The starting design is a 78-residue minibinder that lays its fourth strand, the following loop and its first helix against a MaoC/PaaZ C-terminal domain-containing protein from Bradyrhizobium. All the complexes here are computer models, and every binding outcome is a prediction drawn from them, not a measurement.

Target sequence: MARSSQLVVVDDHTPSRALTVDDVVVGDAVEQRVSFNQEMRDAFRIVANDRAPVHDDERFSRDRGFGQPILQGLCVATRFSRLIGMYLPGEYAILEKVDLKFRRPSYLGQEIVFRVTVTRILRPMRVIKVELAAVTDLGEQLAGEAQCLMR

Starting binder: MRVFIQLAENNGKTYEVKVIVDDEKREAEIITTNLNSGEVVDVVPFDMGKQSIDRERVRLLAINVLKDLYGGEVTLLN

Folding the sequences together gives this model.
């Protein structure tokens, strides 16, 4: 009855999708490998006006045991906005709730795999629940879940 | 707080799908129990946003949940 779930791998040039709640099945996933650079961190600093020294000051970060400034956790999390809003559930999704756990610090140049996976679909409510993960070779950087309303 | 009970049959077994609605907090929870075994087999909390839940939506949610869990046909019993 329901089709098999699919994993779609996207990059920065992949067009968005206009999926409806009926186009999605539990287990569907999208992922993207992303490395943050200085320009991206600078853009997030402007948006967030986050000047905490653990993100900008090498000495402060070393004194706190990080070796170099860490990325803002919410900067890393911005890629879930892209995956949810463009690909799964996609263009018709409105993000209603996000719950995140920040498990490990992340750094510029690190390759991070972001994945969004459908865990529940409540079709009569037009609700899709997803699991969020950001993973590196060191383990899970971020874990969480989100609820989307399909408009 | 409102509580809806939907009884259903799926694949020869009888289930209770309980939908608990907190209209003040705008939250709901769907609890599915296998009545043959007494086991709770699924719990789905979700935010209602600005939507409402009435008896018809409860019926549709029960069908949705049981089909997602087990596939096959769902027959509503009440």
């Amino acid at each position: 009855m329901a089709r098999s779930s699919q994993l779609v791998v996207v990059d920065d040039h992949t067009p968005s999708r206009a999926l409806t709640v009926d186009d999605v099945v539990v287990g569907d996933a999208v992922e993207q490998r992303v490395s943050f650079n200085q320009e991206m961190r600078d853009a997030f600093r402007i948006v967030a006006n986050d000047r905490a020294p653990v993100h900008d000051d090498e000495r402060f970060s070393r004194d706190r045991g990080f070796g170099q400034p860490i990325l803002q956790g919410l900067c890393v999390a911005t890629r879930f906005s892209r995956l949810i809003g463009m690909y799964l559930p996609g263009e018709y999704a409105i993000l209603e709730k996000v719950d995140l756990k920040f498990r490990r610090p992340s750094y510029l140049g690190q390759e991070i795999v972001f994945r969004v996976t459908v865990t529940r679909i409540l079709r009569p409510m037009r609700v899709i629940k997803v699991e969020l993960a950001a993973v590196t070779d060191l383990g899970e950087q971020l874990a969480g879940e989100a609820q989307c309303l399909m408009r | 707080m409102r509580v809806f009970i939907q009884l259903a049959e799926n694949n020869g077994k009888t289930y209770e799908v309980k939908v608990i609605v907190d209209d003040e907090k705008r939250e709901a929870e769907i609890i599915t129990t296998n009545l043959n075994s007494g086991e709770v087999v699924d719990v789905v909390p979700f935010d209602m946003g600005k939507q409402s839940i009435d008896r018809e939506r409860v019926r549709l949610l029960a069908i949705n949940v049981l089909k997602d869990l087990y596939g096959g046909e769902v027959t509503l019993l009440n």

Along the binder's strand, Asp42 forms a salt bridge with target Arg120, while Pro45 and Asp47 make backbone hydrogen bonds to target Lys129 and Gln147. Val44 rests on the target's Arg120 and Leu122, and Phe46 on its Leu122 and Met125. From the binder's loop, Gln51 and Ile53 meet Met125, the last residue of a short helical turn in the target that begins with Arg123 and Pro124. On the binder's helix, Leu60 touches Pro124, Leu61 covers Leu122, Pro124 and Met125, and Asn64 sits against Pro124 while hydrogen bonding to the backbone of target Ile121 and Arg123.

Each mutant is made from the current lead, meaning the best design so far, and compared with it. The residues being swapped are always the binder's.

The first mutant combines Asp42 to Ala, Asp47 to Leu and Val65 to Trp, and is predicted to bind worse. Leu47 keeps the backbone bond to target Gln147 and reaches Lys97, and Trp65 finds target Arg120 and Leu122. However, Ala42 gives up the salt bridge, and binder Asn64 loses its bonds to the target backbone. The added packing may not pay for those polar losses, though the swaps cannot be judged separately.

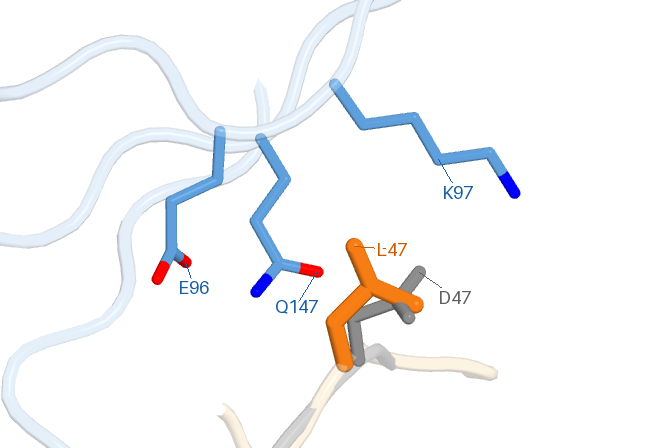
Asp47 to Leu near target Glu96, Lys97 and Gln147, with the old side chain gray, the new one orange and target residues blue. Here and below, any dashes link polar atoms that lie close in one sampled model; the text goes by what most predictions agree on, which may be fewer bonds.

Asn64 to Arg, on the helix, is predicted to bind far more weakly, and the model no longer places the binder reliably. Asparagine is short enough to bond with the nearby target backbone. Arginine is much longer and would bring a positive charge toward target Arg123, so crowding and repulsion are both plausible causes.

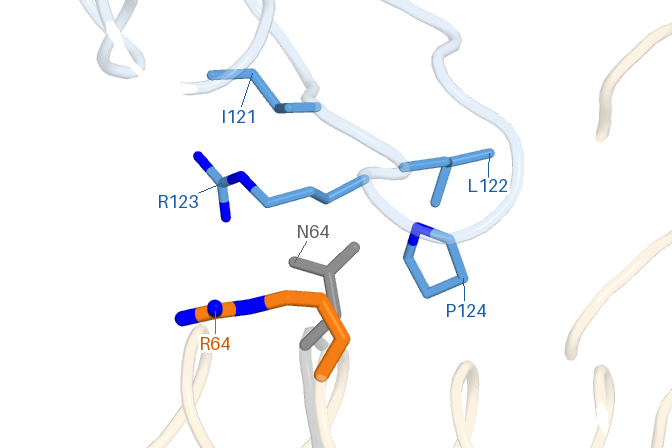
Asn64 to Arg beside target Ile121, Leu122, Arg123 and Pro124.

With Phe46 to Glu, Leu60 to Phe and Asn64 to Leu together, the predicted effect is strongly negative. There is no dependable complex to read contacts from. In principle, Glu46 puts a charge against a greasy patch, Phe60 adds bulk at target Pro124, and Leu64 cannot make side-chain hydrogen bonds. Any of these could contribute.

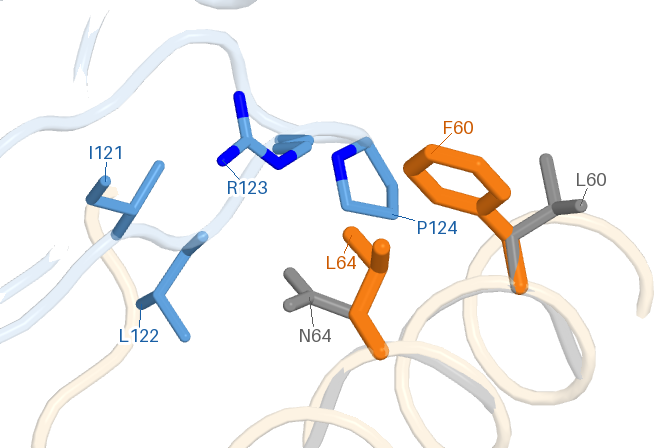
Asn64 to Leu and Leu60 to Phe, laid onto the earlier design's pose, with target Ile121, Leu122, Arg123 and Pro124.

Asn64 to Asp is predicted to bind better and becomes the current lead. The bond to the backbone of target Ile121 goes, but Asp64 keeps the one to Arg123 and stays against Pro124. It also lies along Arg123 and forms a salt bridge with it, as does binder Asp68 in this model. The likely benefit is a complementary charge in nearly the same shape.

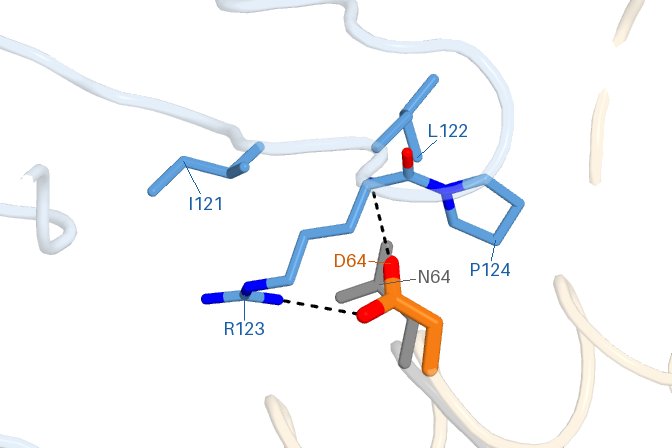
Asn64 to Asp next to target Ile121, Leu122, Arg123 and Pro124.

Next come Phe46 to Glu, Asp64 to Glu and Asp68 to Glu, a combination predicted to bind much worse, with no trustworthy placement. The helix swaps preserve charge but lengthen the side chains that pair with target Arg123. That could upset their geometry, although replacing the hydrophobic ring at 46 with an acid might be enough by itself.

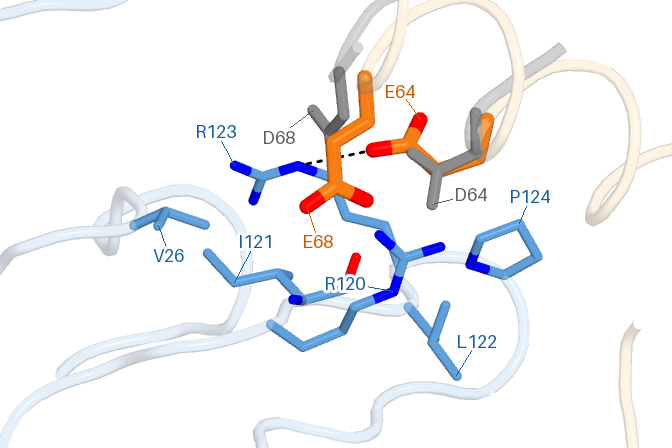
Asp64 to Glu and Asp68 to Glu, with target Val26 and Arg120 through Pro124.

For Gly49 to Ala, Leu61 to Phe and Asp68 to Glu, the predicted effect is also heavily negative, and how the binder sits is uncertain. In the current lead, Gly49 in the loop only grazes target Glu96, Leu61 fits against Pro124 and Met125, and Asp68 pairs with Arg123. Every swap adds size, so a poor fit is conceivable, but its source is unresolved.

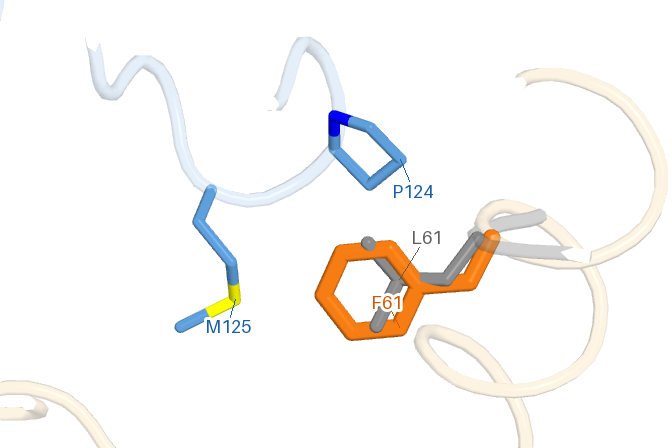
Leu61 to Phe facing target Pro124 and Met125.

Asp47 to Tyr, on the strand, is predicted to bind more tightly and is carried forward. The backbone bond to target Gln147 survives, and the new ring lies against target Glu96. Tyrosine offers a broad packing surface and removes a negative charge near that glutamate, either of which could help.

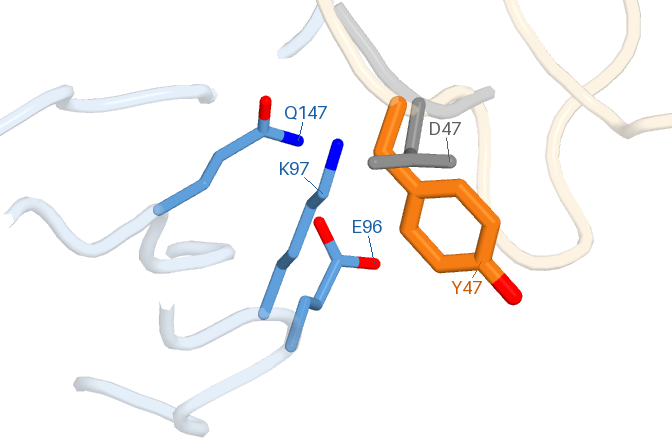
Asp47 to Tyr among target Glu96, Lys97 and Gln147.

The mutant with Lys50 to Glu, Ile53 to Val and Arg57 to Met is predicted to bind better, so all three swaps join the current lead. The contacts do not explain the gain. Loop position 50 has no stable partner before or after, 53 still touches target Met125, and 57 on the helix still meets Pro124 and Met125. Methionine may suit that nonpolar surface better than arginine, but no swap is tested alone.

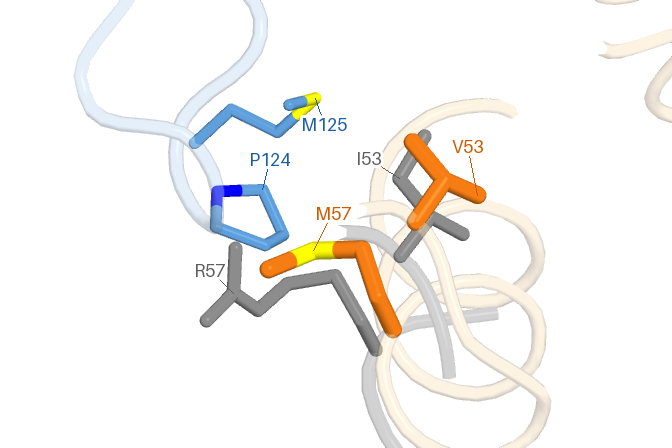
Arg57 to Met and Ile53 to Val around target Pro124 and Met125.

Leu61 to Ala has a large negative predicted effect. Leucine spans target Leu122, Pro124 and Met125, whereas alanine only brushes the latter two. Binder Val53 also comes off Met125, and Met57 off Pro124, suggesting that Leu61 supports a whole hydrophobic cluster.

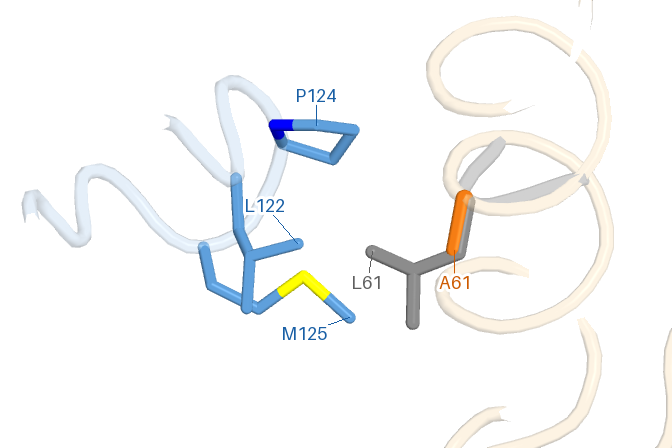
Leu61 to Ala opposite target Leu122, Pro124 and Met125.

Combining Pro45 to Trp, Gln51 to Ile and Leu61 to Tyr gives a mutant predicted to bind far worse. Trp45 reaches target Lys97, Ile51 adds Leu149, and Tyr61 keeps the leucine's partners while hydrogen bonding to Arg120. The binder's loop also gains backbone bonds to target Glu96. Yet position 51 loses its bond to the Met125 backbone, Val53 leaves Met125, and Asp64 loses its packing and backbone bond at Arg123. New contacts apparently do not make up for a loosened hold on the target's helical turn.

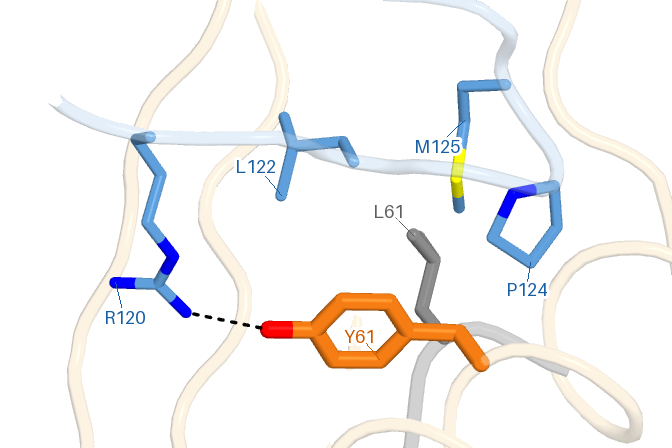
Leu61 to Tyr with target Arg120, Leu122, Pro124 and Met125.

Gln51 to Glu, Leu60 to Tyr and Val65 to Ile are together predicted to bind more weakly. Tyr60 still rests on target Pro124, and position 65 still only skims Arg120. Glu51 picks up target Val127 and Leu149, but drops the bond to the Met125 backbone and brings its charge close to Glu96, while binder Val53 slips off Met125. That makes Glu51 a reasonable suspect, though an unconfirmed one.

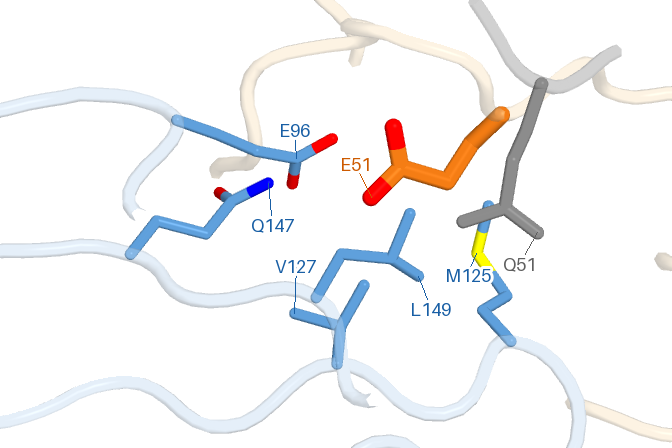
Gln51 to Glu amid target Glu96, Met125, Val127, Gln147 and Leu149.

Phe46 to Leu is predicted to bind about equally well, and the current lead keeps Phe. Leucine stays on target Met125 and trades Leu122 for Val127, while binder Ile30 now touches Leu122. An aromatic ring seems dispensable if the patch remains well filled.

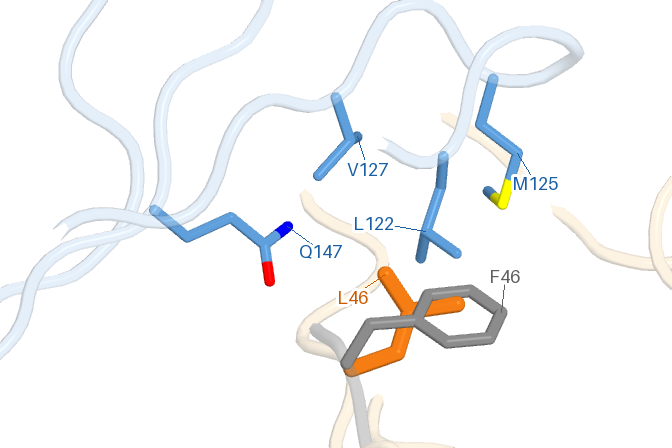
Phe46 to Leu near target Leu122, Met125, Val127 and Gln147.

Phe46 to Ala is predicted to bind much more weakly. Ile30 again meets target Leu122, but alanine reaches only Met125, and binder Val53 loses its contact there. A methyl group is probably too small for this space.

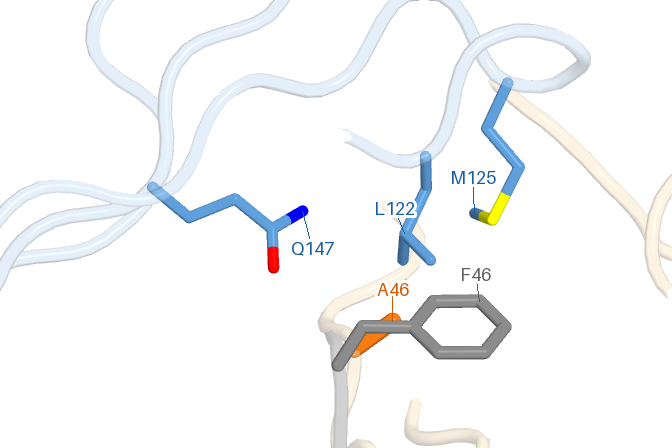
Phe46 to Ala with target Leu122, Met125 and Gln147.

For Tyr47 to Leu, the predicted effect is negative. Both residues lie against target Glu96 and Lys97 and keep the backbone bond to Gln147, and leucine even adds packing on Gln147, so lost partners are not the explanation. Tyrosine's flat, partly polar side chain may simply suit these charged neighbors better.

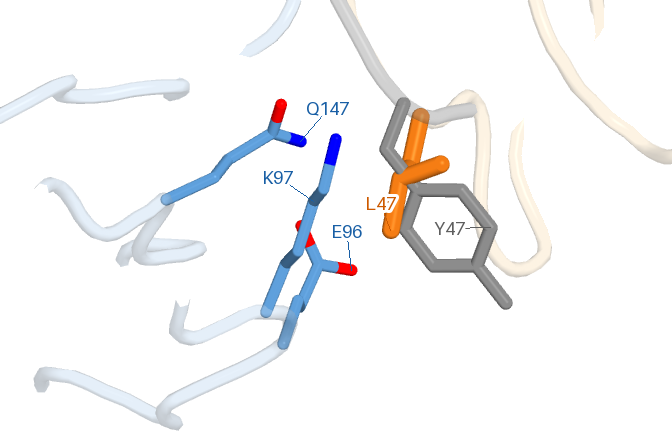
Tyr47 to Leu beside target Glu96, Lys97 and Gln147.

Leu61 to Asn is predicted to bind far worse. Asparagine retains only target Met125, and binder Val53 and Met57 lose the same contacts as with alanine. Since it is not much smaller than leucine, the position appears to need hydrophobic character as well as volume.

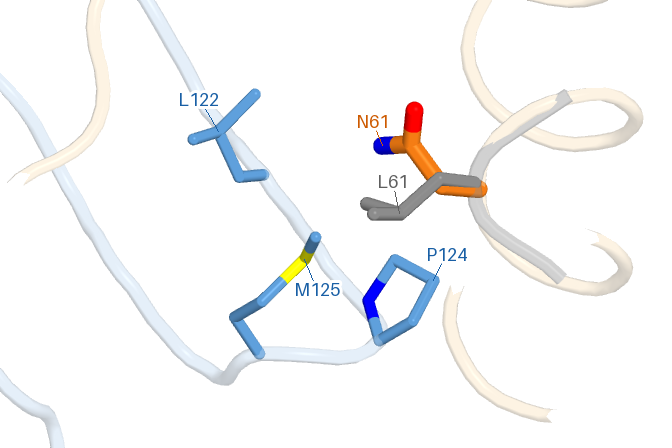
Leu61 to Asn by target Leu122, Pro124 and Met125.

Phe46 to Met is predicted to bind worse. Methionine touches target Leu122 and Met125 just as phenylalanine does, and binder Ile30 joins in on Leu122, so the contacts offer no clear reason. Its flexible chain might fill the space less firmly than a ring or a branched leucine.

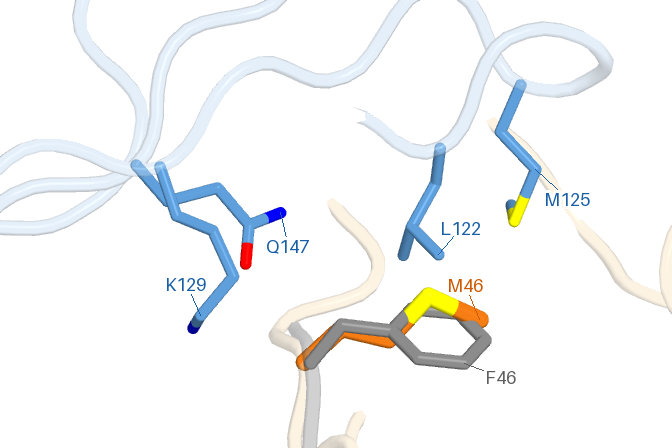
Phe46 to Met with target Leu122, Met125, Lys129 and Gln147.

Asp68 to Asn, on the helix, is predicted to bind more weakly. The neutral amide gives up the salt bridge with target Arg123 and only grazes Ile121. Binder Asp64 loses its own salt bridge and packing with Arg123 too, which suggests that the aspartates hold this arginine together.

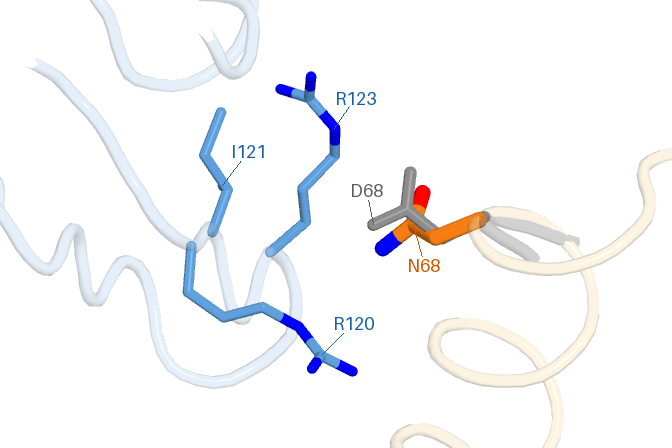
Asp68 to Asn near target Arg120, Ile121 and Arg123.

The best design overall carries Asp47 to Tyr, Lys50 to Glu, Ile53 to Val, Arg57 to Met and Asn64 to Asp. It is predicted to bind far better than the start, with a confidently modeled interface.

Final binder: MRVFIQLAENNGKTYEVKVIVDDEKREAEIITTNLNSGEVVDVVPFYMGEQSVDREMVRLLAIDVLKDLYGGEVTLLN

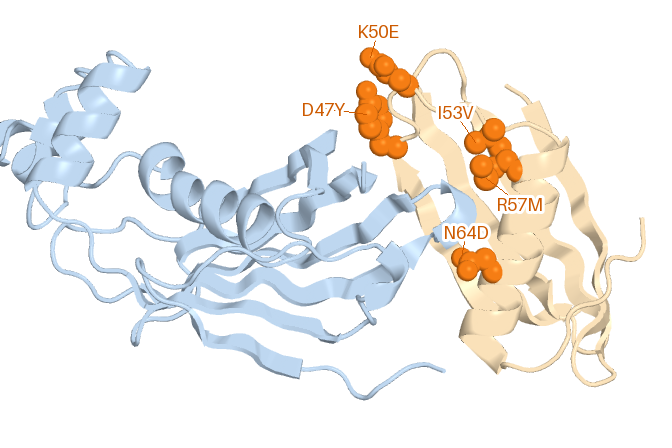
The whole final complex, with the target pale blue, the binder pale orange and side chains that differ from the start as orange spheres.

For this target, the predictions favor a close hydrophobic fit around its Leu122, Pro124 and Met125. On the binder, that means Leu at 61 and Phe or Leu at 46, flanked by Val44, Val53, Met57 and Leu60. They also favor Asp at both 64 and 68 facing target Arg123, and Tyr at 47 against target Glu96 and Lys97. The best model retains the strand's backbone bonds to target Lys129 and Gln147, the Asp42 salt bridge with Arg120, and the Gln51 bond to the Met125 backbone, although none is tested in isolation.

The predictions argue against Ala or Asn at binder position 61, Ala or Met at 46, Arg at 64 and neutralizing Asp68. Aromatics at 61, acids at 46 or 51, and longer acids at 64 or 68 also call for caution, though they appear only in combinations predicted to bind worse.